Scientist: What surface does this 87-residue minibinder cover on its target, a DUF4325 domain-containing protein from the Bacteroidota/Chlorobiota group?

The target is: MLKLIEKYNTTHLSTRTHAKQVFDDLMSLEPSKQVLDFTGIEFSSRSFMVQLYAMLASQHSQARFSNMNDQVEQMYRLALNAYNKPAAFQVSVDIGNAPRVMVLS

The starting binder is: SKIYTVTIHIKEGEDLYVAELIYVDNRLIANLYKNGEHLATLIISDLSKEAVEMLGARIGDVLLISSPEVGKKVDEQLKYLVKKGQQ

The predicted pose of the binder on its target:
Amino acid sequence: MLKLIEKYNTTHLSTRTHAKQVFDDLMSLEPSKQVLDFTGIEFSSRSFMVQLYAMLASQHSQARFSNMNDQVEQMYRLALNAYNKPAAFQVSVDIGNAPRVMVLS
Amino acid sequence: SKIYTVTIHIKEGEDLYVAELIYVDNRLIANLYKNGEHLATLIISDLSKEAVEMLGARIGDVLLISSPEVGKKVDEQLKYLVKKGQQ
Repeated sequence: MLKLIEKYNTTHLSTRTHAKQVFDDLMSLEPSKQVLDFTGIEFSSRSFMVQLYAMLASQHSQARFSNMNDQVEQMYRLALNAYNKPAAFQVSVDIGNAPRVMVLS
Repeated sequence: SKIYTVTIHIKEGEDLYVAELIYVDNRLIANLYKNGEHLATLIISDLSKEAVEMLGARIGDVLLISSPEVGKKVDEQLKYLVKKGQQ
């Protein structure tokens, strides 16, 4: 069992990098011990949960998510739905410079 | 001041999401749009790895990003801008 609040000393799970760290730590356990314990976790971002769930599902993991509050469970269900019904995205990136007279002032 | 920008266009069905990412004066700015409507402007002055990654997560929350690939692209472009601006 991976007790998230004890392992990472945080109540907020926010980044994709953190999700990858959680995945790696969980996968280091025997499959029968692969349980994520969300006791005391107050918040998960979309980015965290979408990343974590996708990594687990792609490995056909039987890992369990336990003790989620309502906000975290909402992110879990969103991640599950996004993985099972992935939206088609077209992404393009334009690199350039903004004008020297910036809106910042 | 040197200004560096990256604009990410994300099309999902009929919807167009835009993240205009700007590095200027040791800050990161994200101007976020849906179908031409401005949703938010996010600004950070802490450019540590963790703070930049948290900005990426906040961008994902505002744009309702649910794709790991799109999230990765956003994070990569933010990291690129920090490197470009600090070199």

Colleague: It covers an extended strand and a helical patch. The binder's first strand pairs with the target backbone from Q90 to G96, while its two helices and the loop between them meet target T15, R16, R46 and V50. Every structure and binding outcome here is computed, with nothing measured. Each mutant is built on the template, meaning the best binder so far.

Scientist: Binder G71, in helix 2, grazes target R16. Does G71K leave the binding affinity intact?

Colleague: No, predicted affinity drops sharply, and no reliable bound arrangement emerges. Glycine probably allows a close approach that leaves no room for lysine, whose charge would also repel the arginine.

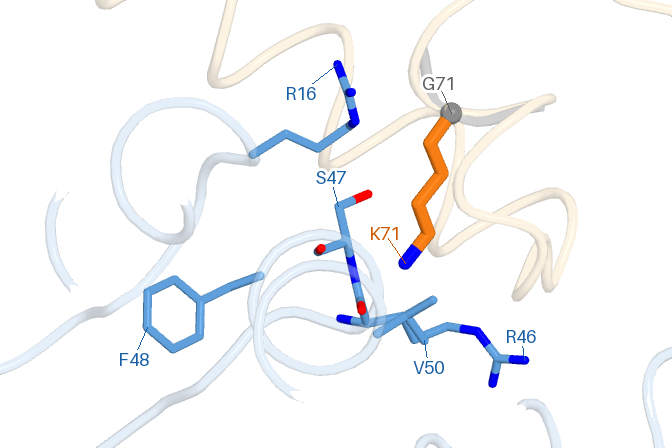
G71K overlaid on the template's pose near target R16, R46 and S47, with the old side chain gray, the new one orange and target residues blue. In every panel, a dashed line is a polar contact in that particular model; a bond that most other predictions lack is treated as absent in the text.

Scientist: Binder S66, in the loop between the helices, lightly brushes target R46, V50, L78 and A82. If we swap in S66D, does the binder hold on any differently?

Colleague: Yes, it is predicted to hold on better, and this becomes the template. D66 forms a salt bridge with target R46 and rests against V50 and L78. The charge pairing likely drives the gain, though contacts also shift elsewhere.

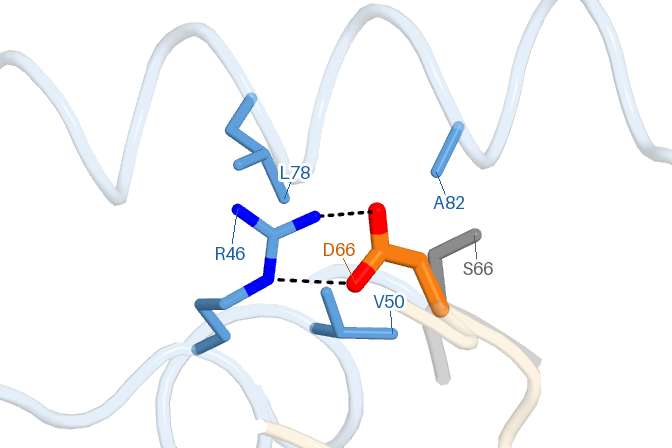
S66D with target R46, V50, L78 and A82.

Scientist: Binder I10, in strand 1, lies against target F89 and V91. Assume I10R is introduced. Is binding predicted to drop?

Colleague: Yes, steeply, and the model cannot place the binder with confidence. That hydrophobic patch presumably suits isoleucine much better than a long, charged side chain.

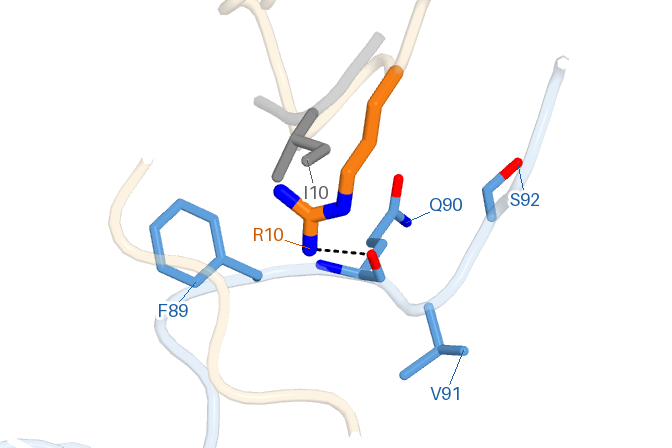
I10R with target F89, Q90, V91 and S92.

Scientist: Binder K2, near the N-terminus, touches target P99; E12, in strand 1, touches A87 and F89; and Q77, in helix 2, touches V93. Would K2R/E12F/Q77R lose grip on the target?

Colleague: Yes, its predicted grip loosens greatly. R2 moves to target R100 and the other two keep their partners, but binder H9 and D61 lose hydrogen bonds to target D94 and S47, respectively. Those losses may matter, although no single mutation can be blamed.

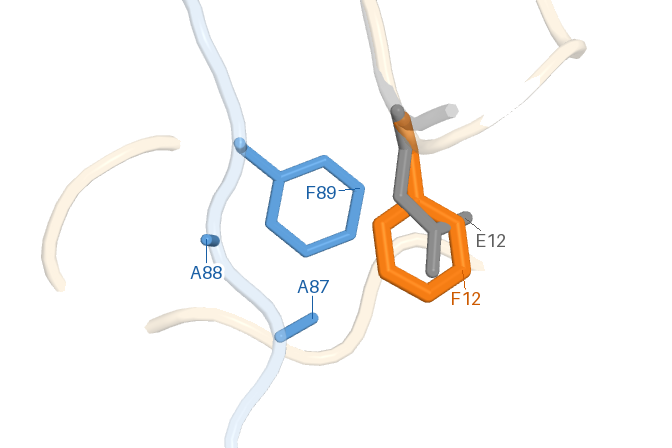
E12F with target A87, A88 and F89.

Scientist: The backbone of binder A57, in helix 1, hydrogen-bonds to target S47. Does A57L make this a weaker binder?

Colleague: Yes, far weaker by prediction, with no convincing complex. A backbone bond needs the surfaces close together, and leucine's bulk may force them apart.

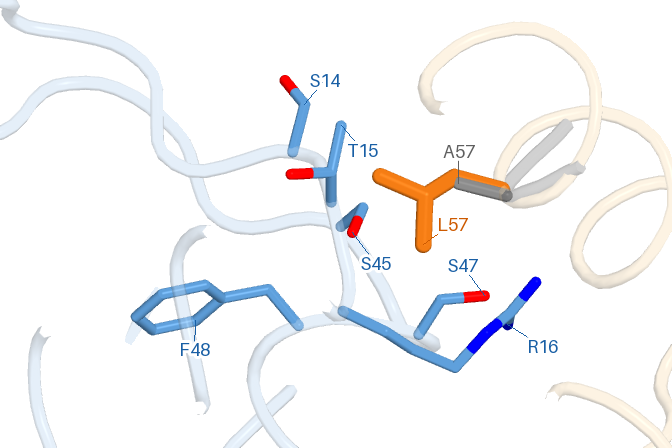
A57L overlaid on the template's pose near target T15, R16 and S47.

Scientist: Binder I3, in the N-terminal loop, pairs backbone to backbone with target R100. Might you tell me whether I3E weakens binding?

Colleague: It is predicted to strengthen it, in fact, so I3E joins S66D in the template. E3 only skims target A98, and binder D61 loses a hydrogen bond to the target's S47 backbone. These contacts don't explain the gain.

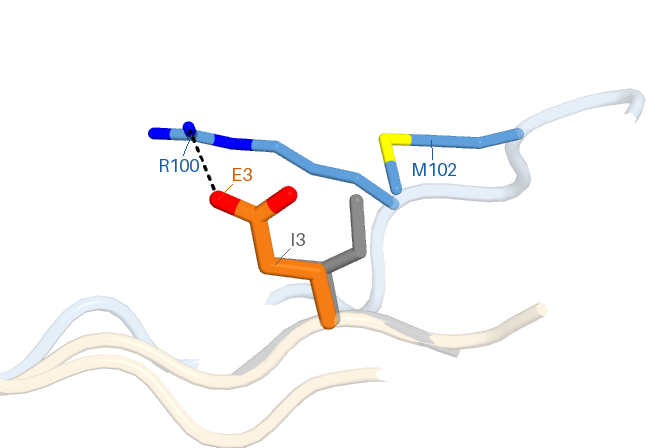
I3E with target R100 and M102.

Scientist: Binder I10 sits against target F89 and V91, K11 pairs with the target's Q90 backbone, and E50, in helix 1, has no lasting contact. Does I10L/K11T/E50N leave affinity intact?

Colleague: No, predicted affinity drops. L10 keeps target V91 but loses F89, T11 preserves the pairing, and N50 grazes target T15. Helix 1 also loses backbone bonds to target R16 and S47. Leucine's shape may fit less well, but this mutant doesn't isolate it.

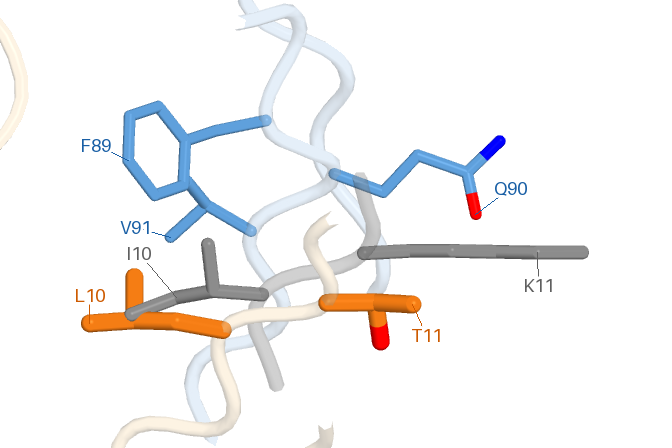
I10L/K11T with target F89, Q90 and V91.

Scientist: The binder's terminal S1 brushes target R100 and V101, I10 meets F89 and V91, and D75, in helix 2, forms a salt bridge with R16. With S1M/I10A/D75E, does it hold on any differently?

Colleague: Yes, it is expected to lose much of its hold. M1 and E75 keep the old contacts, but A10 no longer reaches target V91, and the same helix 1 bonds disappear. Alanine may underfill the hydrophobic patch, though the other mutations could contribute.

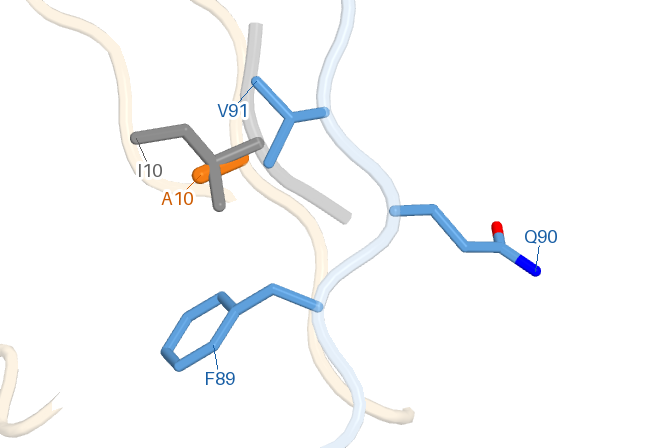
I10A with target F89, Q90 and V91.

Scientist: Binder T5, in strand 1, pairs with the backbone of target G96. Assuming T5L, is binding predicted to drop?

Colleague: Yes, by a lot, and the binder's placement becomes uncertain. A backbone contact alone doesn't explain that. Possibly threonine, whose branched shape favors strands, helps keep this segment extended.

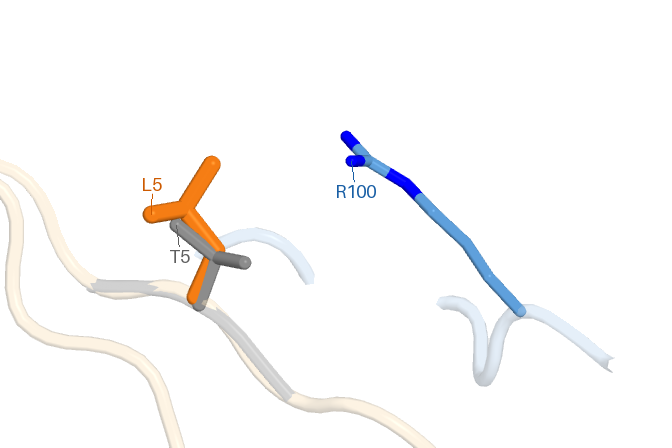
T5L overlaid on the template's pose near target R100.

Scientist: Binder D61, in helix 1, leans on target R46. Would D61Y lose grip?

Colleague: Yes, its modelled grip loosens drastically, leaving no dependable binding mode. A small acid probably complements that arginine, whereas tyrosine removes the charge and adds bulk.

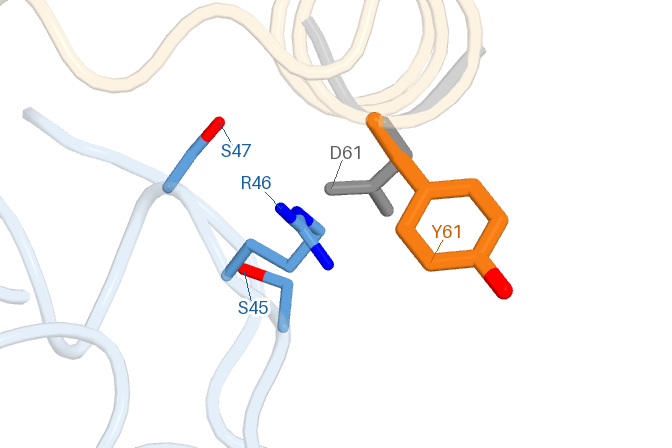
D61Y overlaid on the template's pose near target S45, R46 and S47.

Scientist: In binder strand 1, H9 pairs with the backbone of target S92, and E12 touches A87 and F89. Binder P68, in helix 2, meets target V50 and Q51. Does H9R/E12K/P68I make a weaker binder?

Colleague: No, a stronger one by prediction, and all three enter the template. R9 keeps the pairing and adds a salt bridge to target D94. K12 retains target F89, and I68 retains V50 and Q51. The new charge pair and isoleucine's hydrophobic surface could both help, but their effects can't be separated.

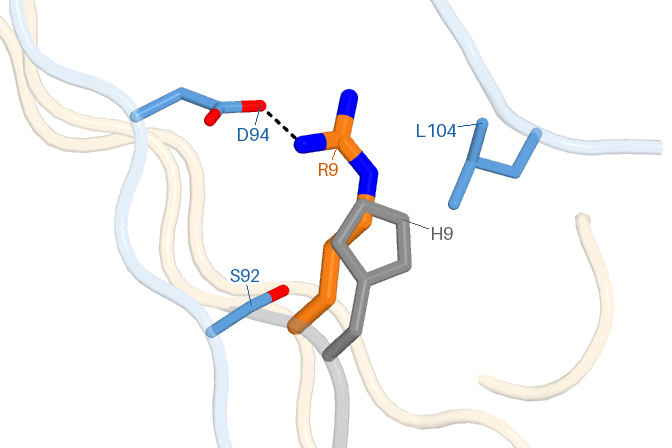
H9R with target S92, D94 and L104.

Scientist: Binder I65, in the loop between the helices, now just grazes target R46. Could you tell me whether I65Y weakens binding?

Colleague: Yes, predicted binding is weaker. Y65 reaches target F89, but binder G71 loses its backbone bond to target R16, and binder V6 leaves target I95. Accommodating the ring may shift the binder at the expense of other contacts.

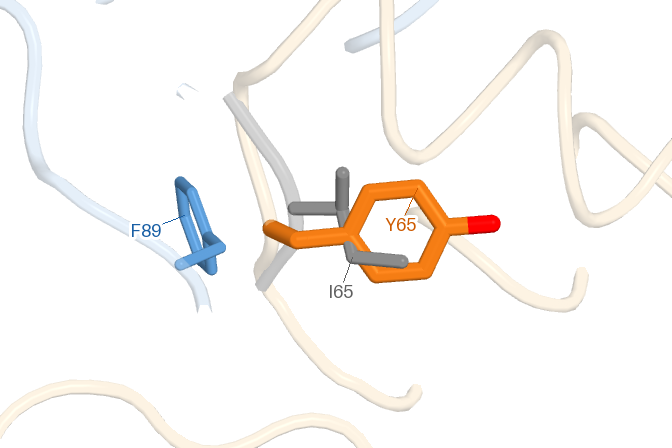
I65Y with target F89.

Scientist: Binder E20, in strand 2, makes glancing contact with target P99. Does E20Q leave affinity intact?

Colleague: Yes, computed affinity is about the same, and the template keeps E20. Q20 has no persistent target contact, suggesting that this peripheral charge matters little.

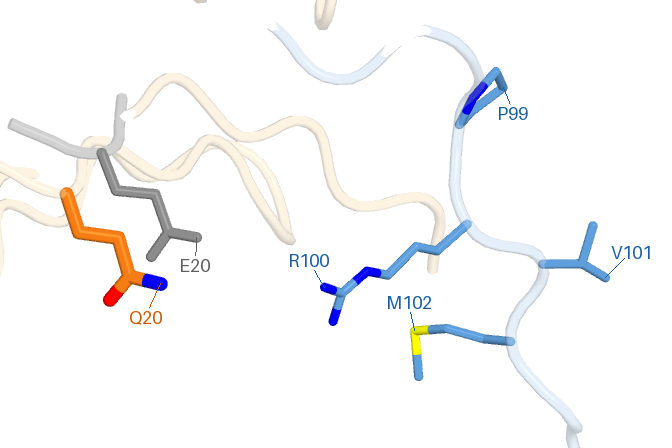
E20Q with target P99, R100, V101 and M102.

Scientist: Binder L16, in strand 2, has no regular target partner. Binder S67, in the loop, touches target F89, and I68 touches V50 and Q51. If we swap in L16Y/S67F/I68W, does the hold change?

Colleague: Yes, the predicted hold is much poorer. Y16 still lacks a partner, F67 stays on target F89, and W68 trades target V50 for A54 while keeping Q51. Contacts along binder helix 1 rearrange too. Adjacent large rings may crowd the interface, though neither is tested alone.

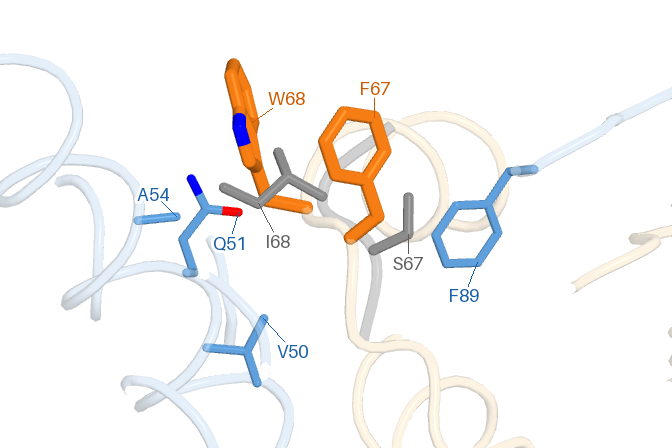
S67F/I68W with target V50, Q51, A54 and F89.

Scientist: In the current template, binder E3 forms a salt bridge with target R100. Suppose E3W is introduced. Is binding predicted to drop?

Colleague: No, it is predicted to stay roughly level, and E3 remains. W3 lies against target M102, so a hydrophobic contact may compensate for the lost charge pair.

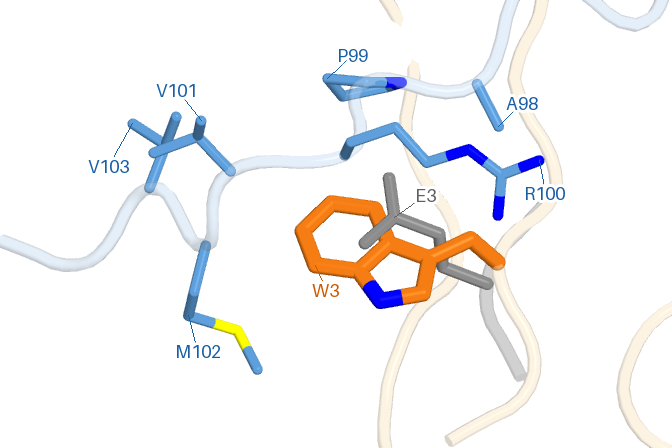
E3W with the target stretch from A98 to V103.

Scientist: Binder G60, in helix 1, skims target R46. In binder helix 2, Q77 touches target V93, while K79 has no stable contact. Would G60L/Q77Y/K79F lose grip?

Colleague: No, its predicted grip tightens, and all three are kept. Y77 spans target V93 and I95, L60 brushes target R46 and S47, and F79 stays off the interface. Binder I65 gains target F89, while some contacts go, including binder T5's backbone pairing. Tyrosine covering the hydrophobic strand is a plausible cause, but it isn't isolated.

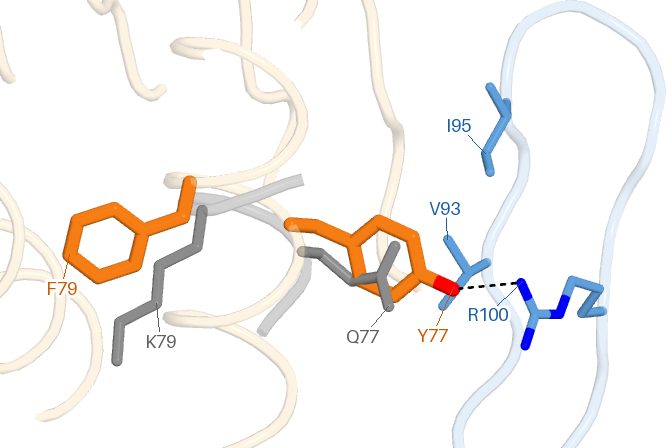
Q77Y/K79F with target V93, I95 and R100.

Scientist: Which design is best overall?

Colleague: The one carrying I3E/H9R/E12K/G60L/S66D/P68I/Q77Y/K79F. It is predicted to bind far better than the starting binder, with a confidently modelled interface.

Its sequence is: SKEYTVTIRIKKGEDLYVAELIYVDNRLIANLYKNGEHLATLIISDLSKEAVEMLGARILDVLLIDSIEVGKKVDEYLFYLVKKGQQ

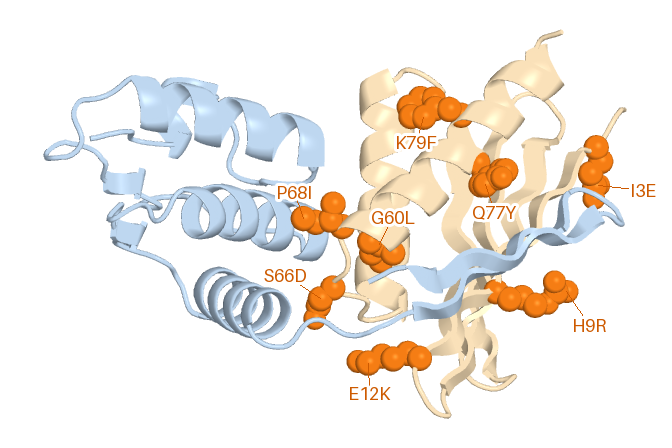
The final complex, with the target pale blue, the binder pale orange and side chains that differ from the start as orange spheres.

Scientist: So what does this target want from a binder?

Colleague: The predictions favor a strand that pairs binder positions 7, 9 and 11 with the backbone of target D94, S92 and Q90. Alongside it, they favor hydrophobic cover: binder I10 on target F89 and V91, Y77 on V93 and I95, and Y80 on I95. At the helical patch they favor acids facing arginines, with binder D61 and D66 at target R46 and binder D75 at target R16. Only S66D and I3E are gains isolated to one mutation; the others come in groups.

The predictions also favor keeping binder A57 and G71 small and retaining T5, while positions 3 and 20 allow some variation. They argue against arginine at 10, tyrosine at 61 or 65 and, less certainly, leucine or alanine at 10 and large rings at both 67 and 68.